The starting design is an antibody Fv, a paired VH and VL, for which modelling finds no confident pose on its target, a peptidase inhibitor family I36 protein from Pilimelia terevasa. All structures and binding effects here come from computation, not experiment.

Target: MSVRRPLSTLVAVTTAATGLAFAIAAPATANAPSSHSPATAKAAGSIHVYPLTGFNGPGAWLQGNVNQCTYVGDDWNDKVRSARLEREGQVELWENYNCTGYSITVDRTGYNSIGTWVSAFRPR

Starting design: VH: QVQLVQSGPEVKKPGTSMKISCKASGFTFTDYYIQWVRQARGQRLEWIGWINPDSGDTNYAQKFQERVTITRDMSTSTAYMELSSLRSEDTAVYYCAANQLNTPGFLYWGQGTLVTVSS VL: DIQMTQSPSSLSASVGDRVTITCRASQSISSLLNWYQQKPGRAPKLLIYAVSSLQSGVPSRFSGSGSGTDFTLTISSLQPEDFATYYCQQVRNNPRTFGQGTKLEIK

Residues are numbered sequentially along each chain, and binder positions are labelled VH or VL. Each round mutates the best design so far, called the reference.

## Round 1: VH 57 and VL 31

Does VH D57N/VL S31H, in CDR-H2 and CDR-L1, help or harm, starting from no reliable contacts? It helps predicted binding, and the pair becomes the reference.

A pose emerges, with VL H31 against target N96 and N98, and VH N57 grazing target A32, P33, S34 and D75. Histidine offers more packing surface than serine, while asparagine removes a negative charge near D75. Either could explain the gain.

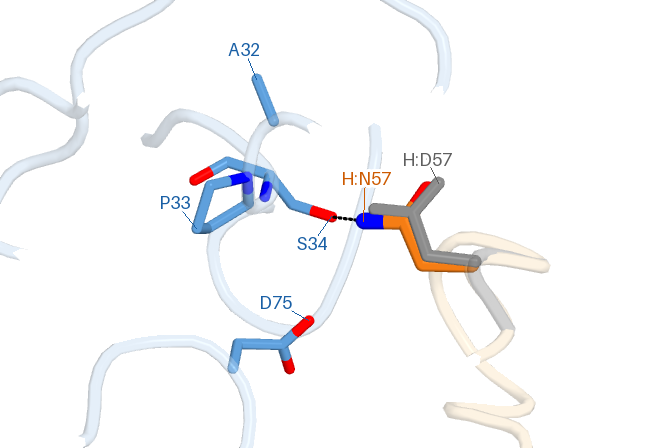
VH D57N near target A32, P33, S34 and D75, with the old side chain gray, the new one orange and target residues blue. The close-ups each come from a single predicted structure, whose polar contacts are dashed; the description keeps to bonds found in a majority of the models.

## Round 2: VH 31

Should VH D31G be avoided, at a CDR-H1 position with no steady target contact? Not necessarily; it is predicted to be neutral, and the reference stays.

Glycine finds no partner either, although the pose shifts and VH Y33 meets target G73. The aspartate seems dispensable.

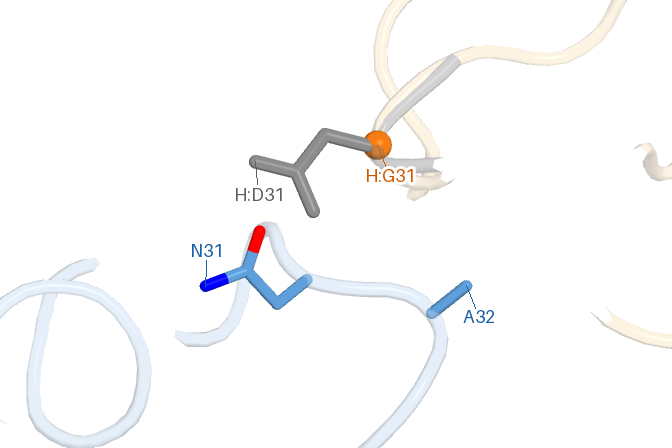
VH D31G with target N31 and A32.

## Round 3: VL 32 and 49

VL L32, in CDR-L1, packs against target Y71 and Y97, and framework VL Y49 brushes Y97. How does VL L32Y/Y49E change binding? It erodes predicted binding severely, and the pair is dropped.

No confident pose remains. Tyrosine may crowd the leucine's space, or glutamate may sit poorly beside an aromatic ring; this round cannot separate the two.

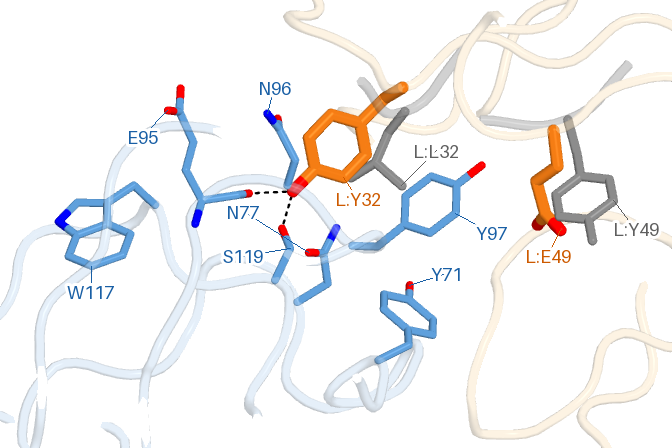
VL L32Y/Y49E with target residues including Y71 and Y97.

## Round 4: VH 104

Gain, loss or no change from VH P104F, where the CDR-H3 proline rests on target Y71 and Y97? A predicted loss, so proline stays.

The model no longer settles on a pose. Phenylalanine can pair well with tyrosines, but here it probably brings too much bulk or removes a useful backbone constraint.

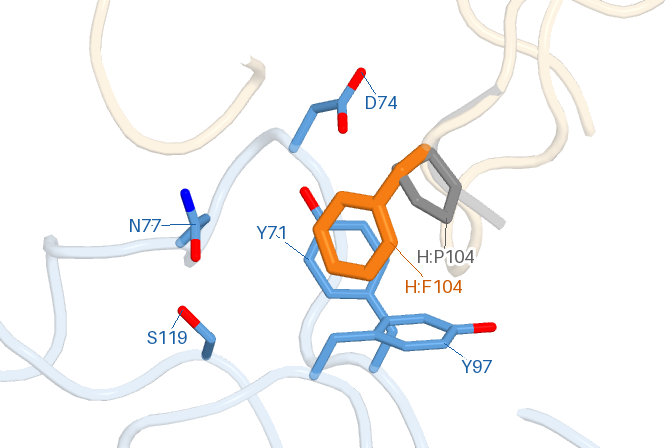
VH P104F with target Y71, D74, N77, Y97 and S119.

## Round 5: VH 31 and VL 96

VH D31 has no steady partner, while VL R96, in CDR-L3, packs against target D74 and forms a salt bridge with it. What would you expect from VH D31Y/VL R96N? Expect weaker binding, according to the model; neither mutation is kept.

The pose becomes uncertain. Losing the salt bridge is the likelier cause, since asparagine is short and uncharged, but the new tyrosine cannot be ruled out.

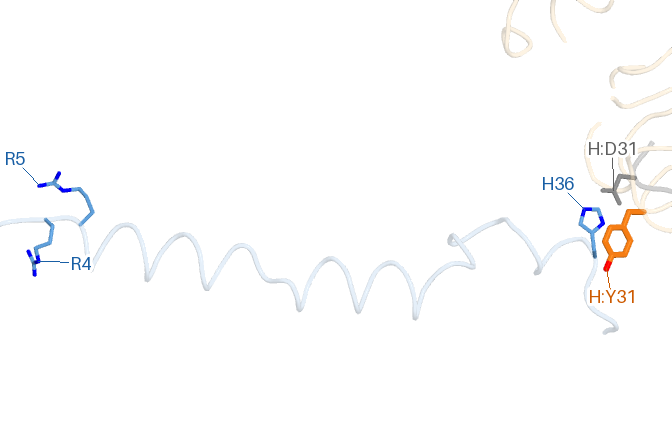
VH D31Y with target R4, R5 and H36.

## Round 6: VL 30

VL S30, in CDR-L1, shares a backbone-to-backbone hydrogen bond with target Y97. Does VL S30N help or harm? It helps predicted binding greatly and joins the reference.

VL N30 keeps that bond, packs against target E95, and adds hydrogen bonds to target S119 and the backbones of E95 and W117. The amide reaches farther than a hydroxyl and can both donate and accept, which likely outweighs VH P104 leaving target Y71 as the pose shifts.

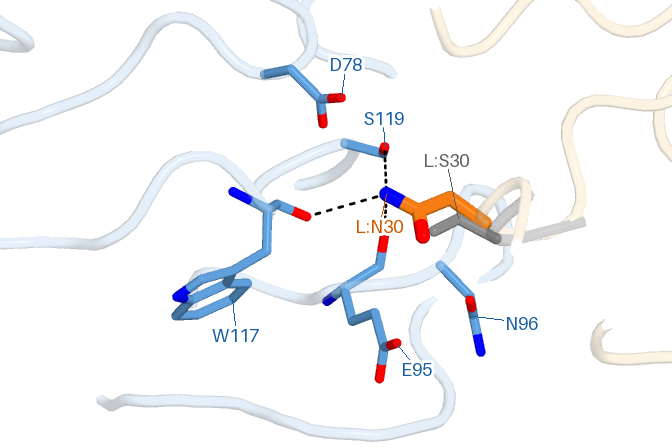
VL S30N with target D78, E95, N96, W117 and S119.

## Round 7: VH 101

Should VH L101E be avoided, where the CDR-H3 leucine only skims target Y71, G73 and D74? Not necessarily; computed binding is about the same, so the reference stands.

In a shifted pose, glutamate grazes target R4, S34, Y71 and G73, and VH N102 hydrogen-bonds to Y71's backbone. Position 101 is probably exposed enough to tolerate a charge.

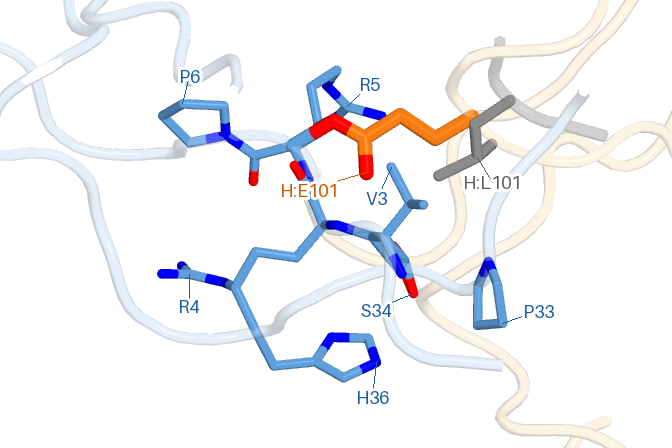
VH L101E with target residues including R4 and S34.

## Round 8: VL 32

How does VL L32R, replacing the leucine against target Y71 and Y97, change binding? It erodes predicted binding sharply, and leucine stays.

The confident pose disappears. Arginine can stack on aromatic rings, but this spot appears to suit a compact, nonpolar side chain, which also fits round 3.

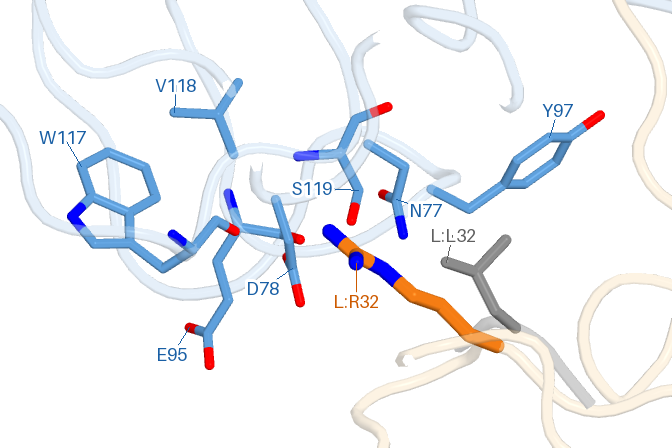
VL L32R with target residues including E95, Y97 and W117.

## Round 9: VH 101

Gain, loss or no change from VH L101Q, at the leucine lightly touching target Y71, G73 and D74? No real change is predicted, and it is not adopted.

The pose moves, but glutamine skims the same residues, suggesting that little depends on this side chain being hydrophobic.

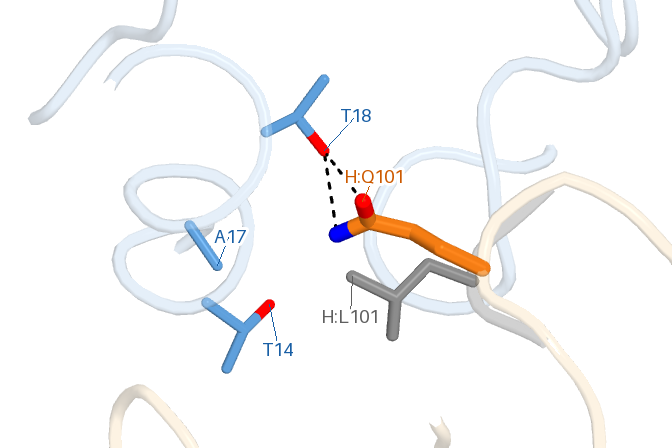
VH L101Q with target T14, A17 and T18.

## Round 10: VH 103

What would you expect from VH T103P, where the CDR-H3 threonine brushes target Y71 and Y97? Expect much weaker binding, the model says; threonine stays.

No reliable pose survives. Such faint contacts hardly explain the drop. More likely, proline distorts the loop by restricting the backbone and removing its NH, right beside VH P104.

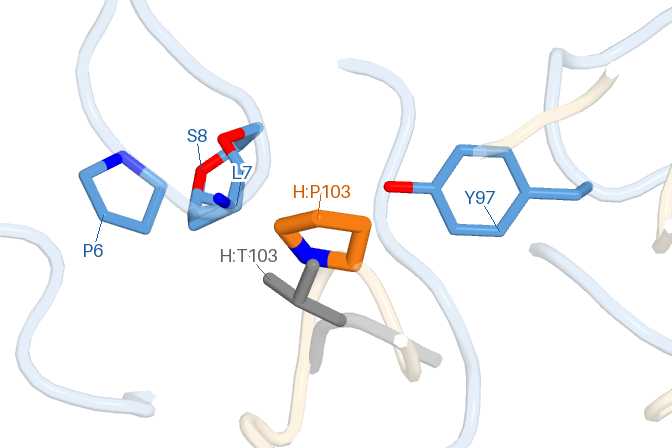
VH T103P with target P6, L7, S8 and Y97.

## Round 11: VL 50

Does VL A50G help or harm, given that this CDR-L2 alanine packs against target Y97? It helps predicted binding and enters the reference.

Glycine only grazes Y97, but the pose shifts and VH P104 regains target Y71. Removing a methyl group may give the target's tyrosines room to settle against the binder.

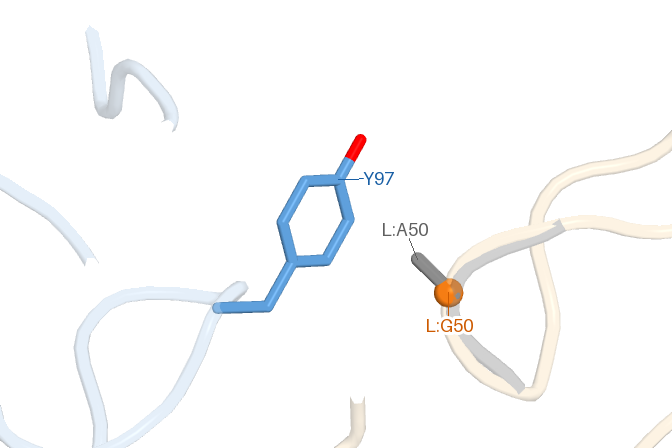
VL A50G with target Y97.

## Round 12: VH 31 and 101

VH D31 lacks a steady contact, and VH L101 skims target Y71, G73 and D74. Should VH D31M/L101I be avoided? Not necessarily; the pair is predicted to be neutral and is left out.

Methionine finds no partner, and isoleucine mirrors leucine. A pose shift brings VH N102 against target T70 and VL Y49 against target Y97, without evident benefit.

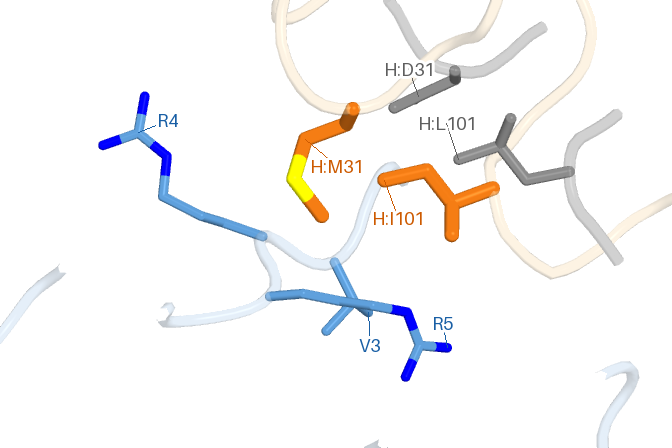
VH D31M/L101I with target V3, R4 and R5.

## Round 13: VH 100 and 101

How does VH Q100M/L101I change binding, pairing a CDR-H3 glutamine that has no steady contact with the same lightly engaged leucine? It leaves predicted binding much as it is, and the reference holds.

Methionine stays unengaged and isoleucine keeps the faint contacts, while a shift puts VL Y49 against target Y97. Hydrophobic surface probably adds little without something to cover.

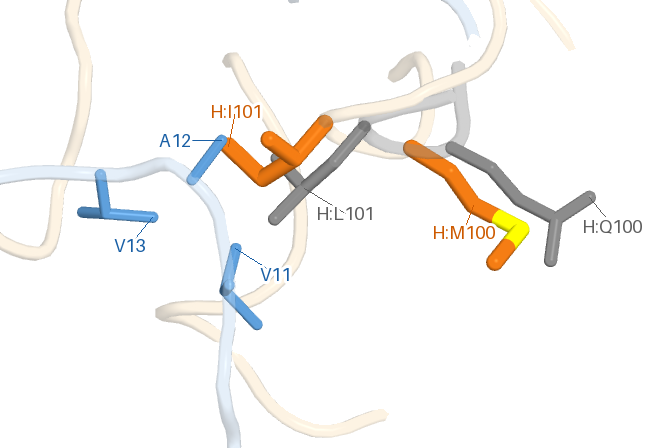
VH Q100M/L101I with target V11, A12 and V13.

## Round 14: VH 101

Gain, loss or no change from VH L101I alone, beside target Y71, G73 and D74? Essentially no predicted change, so leucine remains.

Isoleucine grazes the same residues. As the pose shifts, VH N102 meets target T70 and hydrogen-bonds to Y71's backbone, yet position 101 again looks indifferent to its side chain.

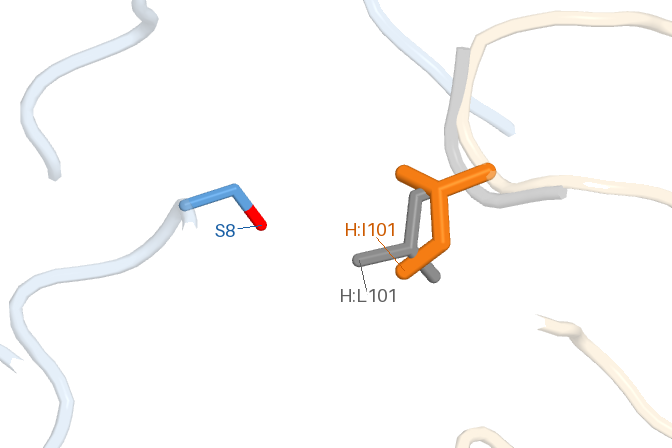
VH L101I with target S8.

## Round 15: VH 50 and 57

In CDR-H2, VH W50 packs against target D74 and D75, and VH N57 brushes D75. What would you expect from VH W50Y/N57S? Expect roughly unchanged binding in the model; the reference stays.

Tyrosine packs against D74 and hydrogen-bonds to its backbone and to D75. Serine has no steady contact, and the shifted pose costs VH Y33 its hydrogen bond to D75. Gains and losses may cancel.

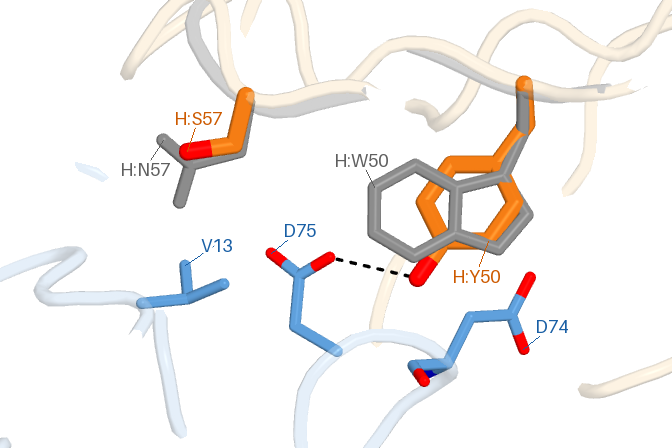
VH W50Y/N57S with target V13, D74 and D75.

## What the target wants

The best design carries VH D57N and VL S30N/S31H/A50G. It has a confident pose and far stronger predicted binding than the start.

Final design: VH: QVQLVQSGPEVKKPGTSMKISCKASGFTFTDYYIQWVRQARGQRLEWIGWINPDSGNTNYAQKFQERVTITRDMSTSTAYMELSSLRSEDTAVYYCAANQLNTPGFLYWGQGTLVTVSS VL: DIQMTQSPSSLSASVGDRVTITCRASQSINHLLNWYQQKPGRAPKLLIYGVSSLQSGVPSRFSGSGSGTDFTLTISSLQPEDFATYYCQQVRNNPRTFGQGTKLEIK

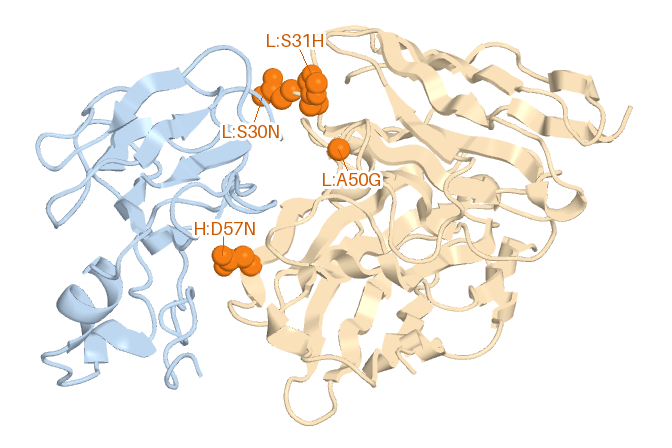
The final complex, with the target pale blue, the binder pale orange and mutated side chains as orange spheres.

The predictions favor a binder that grips mainly the target's loops. The acidic stretch takes positive charges and hydrogen-bond donors: VL R96 and R92 form salt bridges with target D74 and D78, while VH Y33, Q35, N52 and N99 hydrogen-bond around D74 and D75. An aromatic at VH 50 covers this patch.

Target Y71 and Y97 suit compact, nonpolar partners, VL L32 and VH P104, with glycine leaving room at VL 50. Nearby, asparagine at VL 30 gives the clearest single predicted gain, linking target E95, Y97, W117 and S119. VL H31 packs against target N96 and hydrogen-bonds to N98.

The models argue against larger side chains at VL 32 or VH 104, proline at VH 103 and, less certainly, giving up VL R96. The substitutions tried at VH 31, 100 and 101 offer no predicted gain.